An arginine stands out from a helix of MazF, a bacterial mRNA interferase, at the edge of a patch of leucines, alanines and a proline. This is the site for a 94-residue minibinder.

Target sequence: MRRGDLVTVALPGDFGKPRPALVIQSDQFADTATVSVLLLSSTLVDAPLVRLNIEPNSINSLRKTSQVMIDKIMTVKRDKLGEPFGHLDDESMVAVNRALALFLGFA

Starting binder: SSEAEKIAKKIINKLAEKHKNTGNVSPFLVDLALELQKKFGASDEQMRQLLKILEEKHKEIKGNDPLKVAEKLAGSKELFKLMSKAEAEYKASQ

In silico complex, binder last:
Amino acid sequence: MRRGDLVTVALPGDFGKPRPALVIQSDQFADTATVSVLLLSSTLVDAPLVRLNIEPNSINSLRKTSQVMIDKIMTVKRDKLGEPFGHLDDESMVAVNRALALFLGFA
Amino acid sequence: SSEAEKIAKKIINKLAEKHKNTGNVSPFLVDLALELQKKFGASDEQMRQLLKILEEKHKEIKGNDPLKVAEKLAGSKELFKLMSKAEAEYKASQ
């Protein structure tokens, strides 16, 4: 499991349906009990500063246009995460990094 | 002032060209917010106002074309007044 991996997250109240999530925790912190992730959604919202569109491709294995939700940062226990099913390309990860810097107030 | 406007327009146009064929306004608007913050020294409150202007100008277009949003932003007197004020206040605080 590495930063940029797409994983499923088991959340309470999701009626047993896992949510796709992006690993944003740096690889230098690979042994923590929890992992920081951003949720994804296929319900498209017109909020470009906090929703980043990702088109399906062979690397990310998404089935339809999805959005990385920059404002839905979660820390989850490793046993709530499924195996990686995809990975975001480098250009998408650059966009995520810059959106996080804006959202988190990094100068 | 007109100098802040010229500089802001250059940044808008440069970033719009960088993103023009992506069909994705999010990276353009995020980059623009970060570059304007860096260039003009915007405070947290001024960044709140800037982000609101970016979202409002995006809502004035249909679709996700960075060039069209850039045209709306390049005509925004509100944006240029904000950037000029941010620069003046930042320099006064140095």
């Amino acid at each position: 499991m590495r930063r940029g991996d797409l994983v499923t997250v088991a959340l309470p109240g999701d009626f047993g349906k896992p949510r796709p999530a992006l690993v944003i925790q740096s690889d230098q912190f690979a042994d923590t009990a929890t992992v920081s992730v951003l949720l994804l959604s296929s319900t498209l919202v017109d909020a470009p500063l906090v929703r980043l569109n990702i088109e399906p491709n062979s690397i990310n294995s998404l089935r339809k246009t999805s959005q990385v939700m920059i404002d839905k940062i979660m820390t989850v226990k490793r046993d709530k995460l499924g195996e990686p099913f995809g990975h975001l390309d480098d250009e998408s990860m650059v966009a995520v990094n810059r959106a996080l810097a804006l959202f988190l107030g990094f100068a | 002032s007109s100098e802040a406007e010229k500089i802001a327009k250059k940044i808008i146009n440069k970033l719009a060209e960088k993103h023009k064929n992506t069909g994705n306004v999010s990276p353009f608007l995020v980059d623009l917010a970060l570059e304007l913050q860096k260039k003009f020294g915007a405070s947290d409150e001024q960044m709140r106002q800037l982000l609101k202007i970016l979202e409002e100008k995006h809502k004035e277009i249909k679709g996700n074309d960075p060039l069209k949003v850039a045209e709306k932003l390049a005509g925004s007197k509100e944006l240029f007044k904000l950037m000029s004020k941010a620069e003046a206040e930042y320099k006064a605080s140095q």

That arginine, the target's R98, starts out paired with the binder's D31 and E35. The binder's second and third helices also reach the target's L102 and its loop at P48 and L49. Each trial makes its swaps on the running best binder. All structures and outcomes here are computed, and none is measured in an experiment.

## Trial 1: S26M and L29K

What happens with S26M and L29K, both in helix 2?

Result: The design ranks far lower. S26 hydrogen-bonds to the backbone of target P48, and L29 rests against that proline. The variant has no reliable modelled placement, and the damage cannot be assigned to either swap.

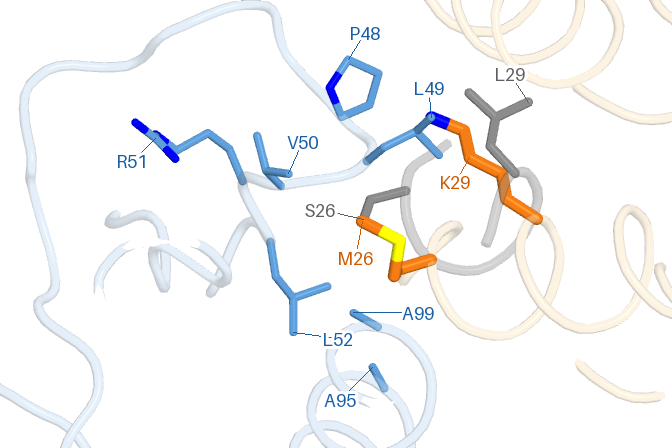
S26M and L29K near target P48, L49 and L52, with old side chains gray, new ones orange and target residues blue. Dashes in these pictures mark polar contacts in a single prediction; the text counts only contacts that most of the models share.

## Trial 2: S26D

How does S26D fare alone?

Result: Predicted affinity is far lower, and the binder's position becomes uncertain. Aspartate probably cannot replace serine's hydroxyl as a donor to the backbone of target P48, and it brings charge near the target's nonpolar L52.

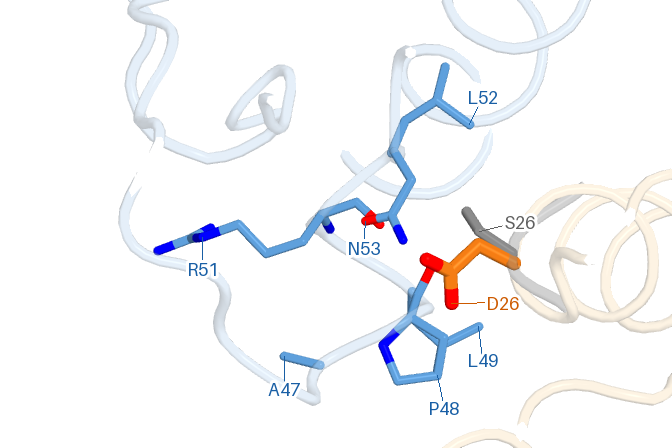
S26D, laid onto the earlier design's pose, near target P48, R51 and L52.

## Trial 3: S26G and L29F

What about pairing S26G with L29F?

Result: The modelled interface deteriorates. Glycine gives up the hydrogen bond and only grazes target P48. F29 reaches target P48 and L49, but the binder's N24, P27 and V30 lose contact with target N53, L52 and L49, respectively.

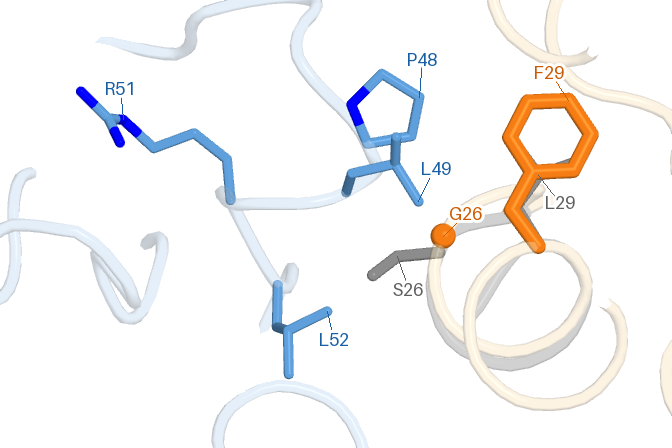
S26G and L29F beside target P48, L49, R51 and L52.

## Trial 4: Q37K

What does Q37K do, farther along helix 2?

Result: It ranks higher and joins the running best. Glutamine has no lasting target contact, while lysine brushes A107, the target's last residue. Attraction to the chain's terminal carboxylate may help, though so light a contact explains little.

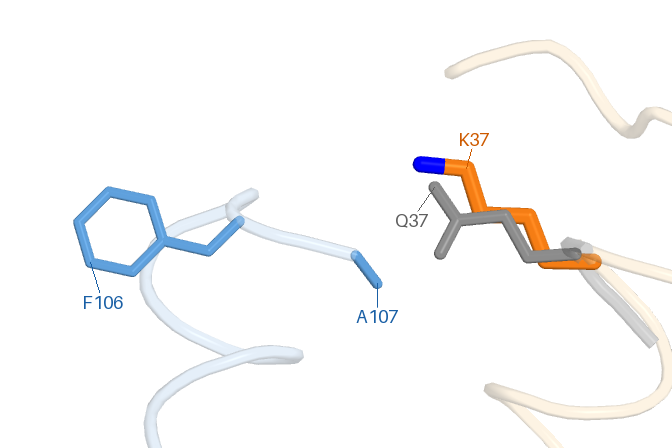
Q37K beside target F106 and A107.

## Trial 5: V30Q and K59R

How does the binder take V30Q with K59R?

Result: Predicted affinity is much lower, and no dependable complex emerges. V30 nestles among target L49, R98, A99 and L102, whereas K59 in helix 3 makes no stable contact. A polar amide in that largely greasy patch is the likelier cause, but neither swap is tested alone.

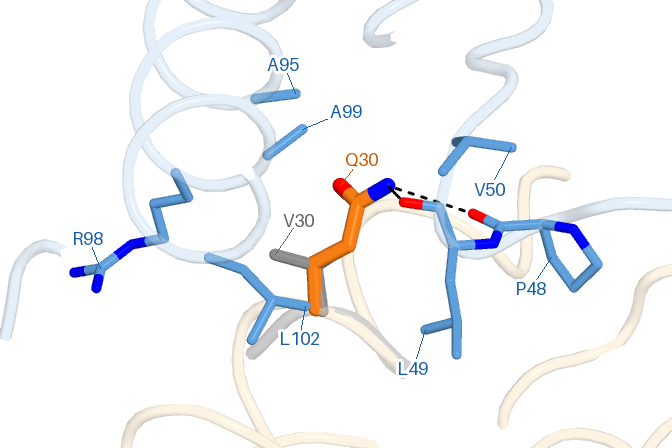
V30Q among target L49, R98, A99 and L102.

## Trial 6: L29F

What does L29F do by itself?

Result: The modelled interface deteriorates sharply. Like leucine, the ring lies against target P48, but the binder's N24, P27 and V30 part from target N53, A95 and L49, respectively. The extra bulk may nudge helix 2 out of place.

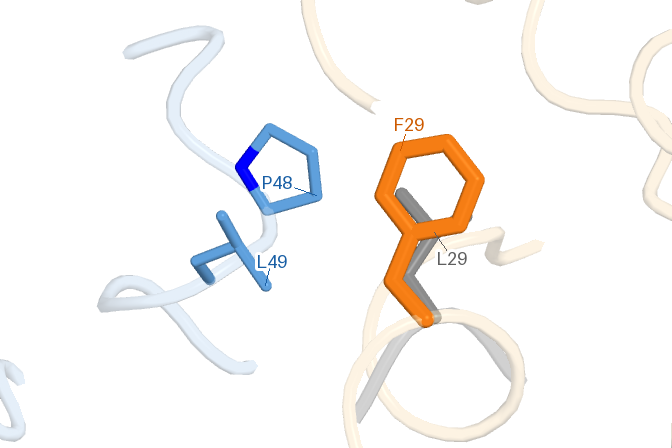
L29F beside target P48 and L49.

## Trial 7: V30I and L34I

What follows from V30I and L34I, a helical turn apart?

Result: The modelled interface improves, and both swaps carry forward. I30 keeps valine's partners with an extra carbon, perhaps filling the space better. I34 stays against target R98 and trades L102 for A107. The pair shares the credit, which comes despite binder S26 leaving target L52 and binder L51 leaving target L102.

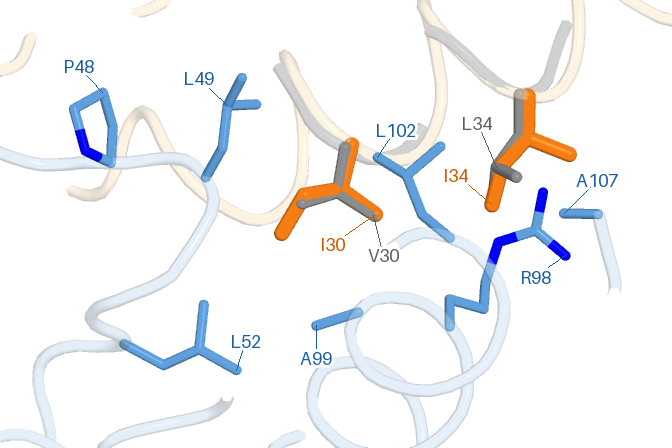
V30I and L34I with target L49, R98, A99, L102 and A107.

## Trial 8: S26V and L29F

How does S26V fare alongside L29F?

Result: This pair ranks far lower, with no trustworthy docked arrangement. In the running best, S26 hydrogen-bonds to the backbone of target P48 and R51, which valine's side chain cannot do. L29F is already costly alone, so valine's share is unclear.

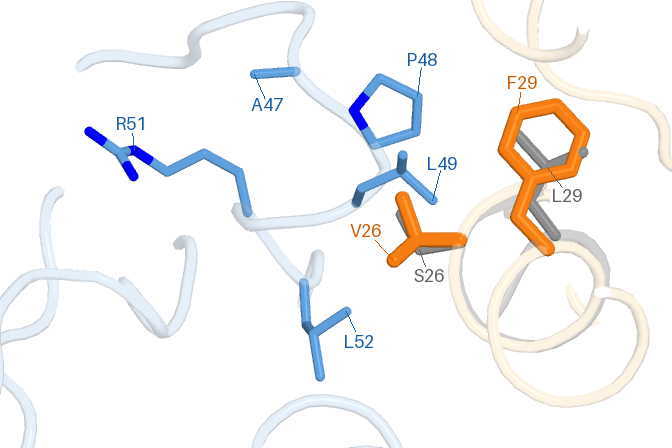
S26V and L29F, laid onto the earlier design's pose, near target P48, L49 and R51.

## Trial 9: D31R and E35M

What comes of D31R and E35M in helix 2?

Result: Predicted affinity is lower. The original acids form salt bridges with target R98. R31 still touches that arginine but puts positive charge beside positive charge, and M35 has no consistent partner. The lost charge pairing is a plausible cause.

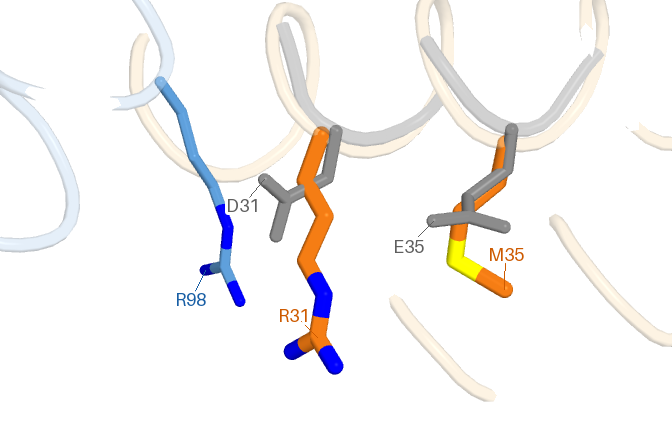
D31R and E35M around target R98.

## Trial 10: V25L and D31V

And if the swaps are V25L and D31V?

Result: The design ranks much lower. Binder position 25 only skims target P48 either way. V31 touches target R98 without a salt bridge, binder E35 loses its bridge too, and K37 drops the hydrogen bond it has by now with target A107. The contacts do not settle why this costs more than reversing the charge.

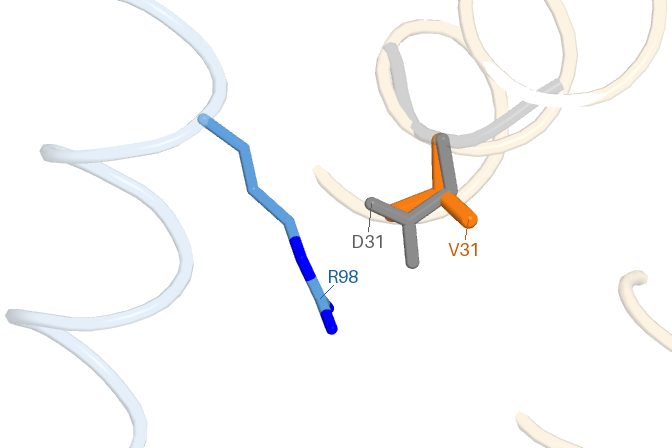
D31V beside target R98.

## Trial 11: I34E and L51W

What is the effect of I34E in helix 2 with L51W in helix 3?

Result: The modelled interface deteriorates badly, leaving the binder without a convincing position. I34 normally lies against target R98 and A107, and binder L51 against target L49. Glutamate may be too polar, tryptophan too large, or both.

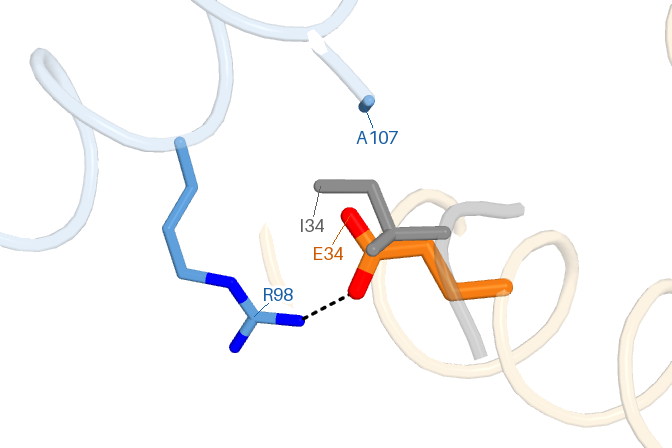
I34E near target R98 and A107.

## Trial 12: V69M

How does V69M in helix 4 affect things?

Result: The ranking is about the same, so the running best stays. Neither side chain holds a target contact. Binder I30 loses touch with target L102 at no evident cost.

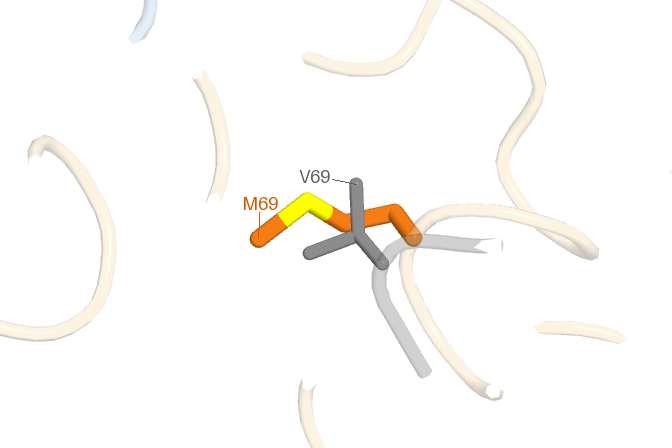
V69M, with no target residue close enough to draw.

## Trial 13: K37R and H58R

What do the arginines of K37R and H58R bring?

Result: Predicted affinity is essentially unchanged, and neither swap is kept. R37 preserves lysine's hydrogen bond to the backbone of target A107. In helix 3, R58 stays against target P48 but loses histidine's hydrogen bond to target D46. Binder N24 also releases target N53.

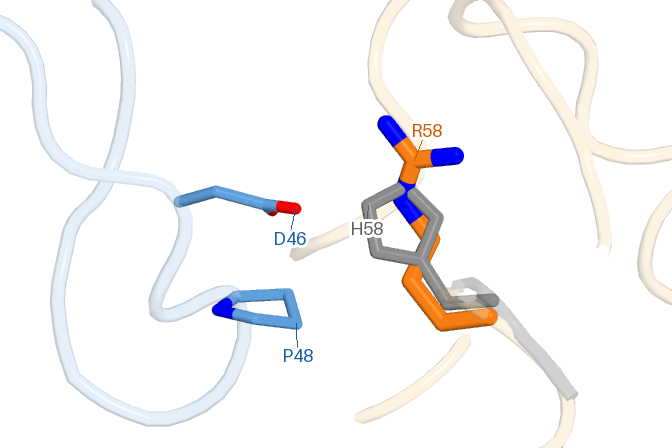
H58R beside target D46 and P48.

## Trial 14: D31E and H58R

What if H58R comes with D31E instead?

Result: The design ranks about level, and the running best stands. E31 retains the salt bridge to target R98, and R58 forms one with target D46. Meanwhile binder E35 loses its bridge and binder K18 brings positive charge near R98, so gains and losses may cancel.

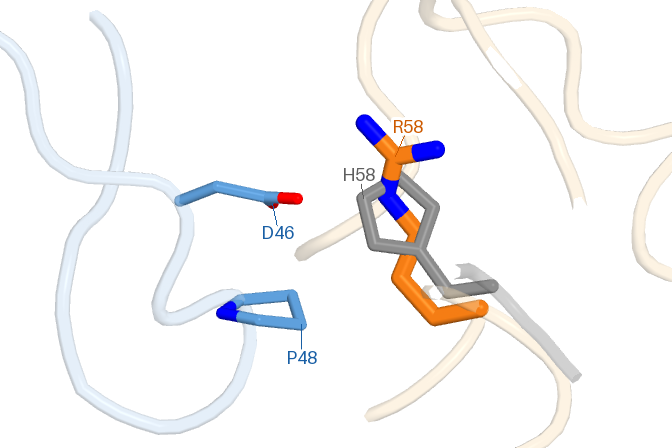
H58R with target D46 and P48.

## Trial 15: Q49E and L51F

How do Q49E and L51F play out in helix 3?

Result: Predicted affinity is higher, and both enter the running best. F51 spans target L49 and L102, where leucine reaches only L49. Target L102 also exchanges binder I30 for I34. Binder position 49 has no regular contact before or after, so the ring's reach is the likelier explanation, though it is not isolated.

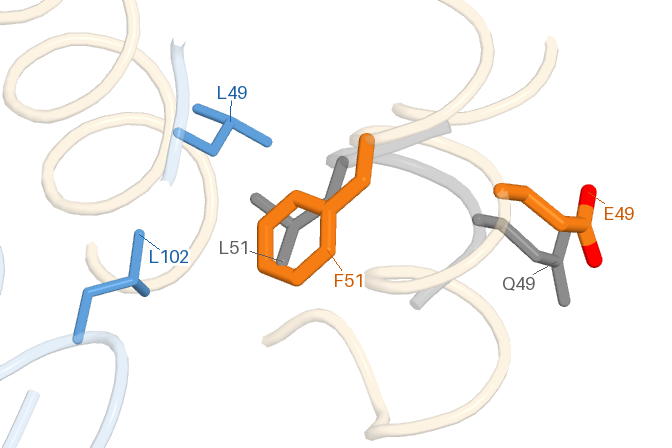
L51F and Q49E, with target L49 and L102.

## Trial 16: I30D

What does I30D do in the middle of helix 2?

Result: It ranks far lower. Aspartate still meets target L49 and A99 and trades R98 for L102, which binder A33 now touches too. The likely penalty is burying a charge among nonpolar side chains.

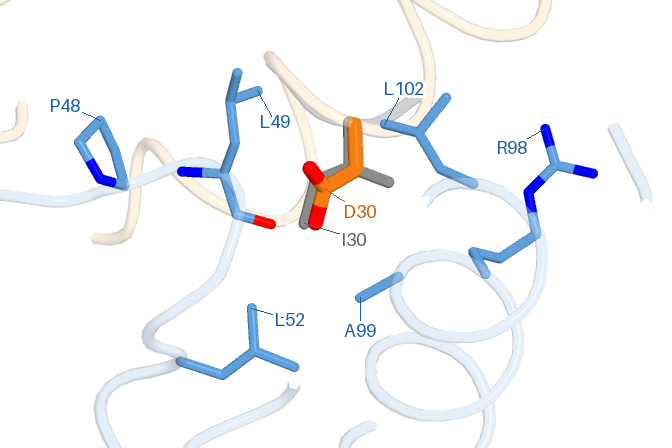
I30D among target L49, R98, A99 and L102.

## What MazF wants from a binder

The overall best comes from trial 15. It carries V30I, L34I, Q37K, Q49E and L51F, ranks far higher than the start, and has a confidently predicted interface.

Final binder: SSEAEKIAKKIINKLAEKHKNTGNVSPFLIDLAIELKKKFGASDEQMRELFKILEEKHKEIKGNDPLKVAEKLAGSKELFKLMSKAEAEYKASQ

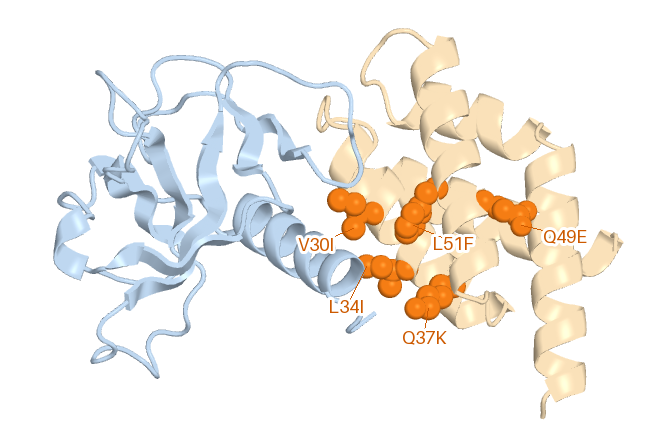
The whole final complex, with the target pale blue, the binder pale orange and side chains that differ from the start as orange spheres.

At the target's P48 loop, the predictions favor a small hydrogen-bonding serine at binder position 26 and leucine at 29. On either side, binder N24 bonds to the backbone of target N53, and H58 to target D46.

Across the target's L49, A99 and L102, they favor hydrophobic side chains: isoleucine at binder positions 30 and 34, and phenylalanine at 51. They also favor acids at 31 and 35 facing target R98, and lysine at 37 beside target A107. In the pairs tried, glutamate at 31 and arginine at 37 or 58 are tolerated without gain.

The predictions argue against replacing binder S26, putting phenylalanine at 29, placing a charge (and probably any polar group) at 30, or removing the negative charge opposite target R98. Combining I34E with L51W is also best avoided.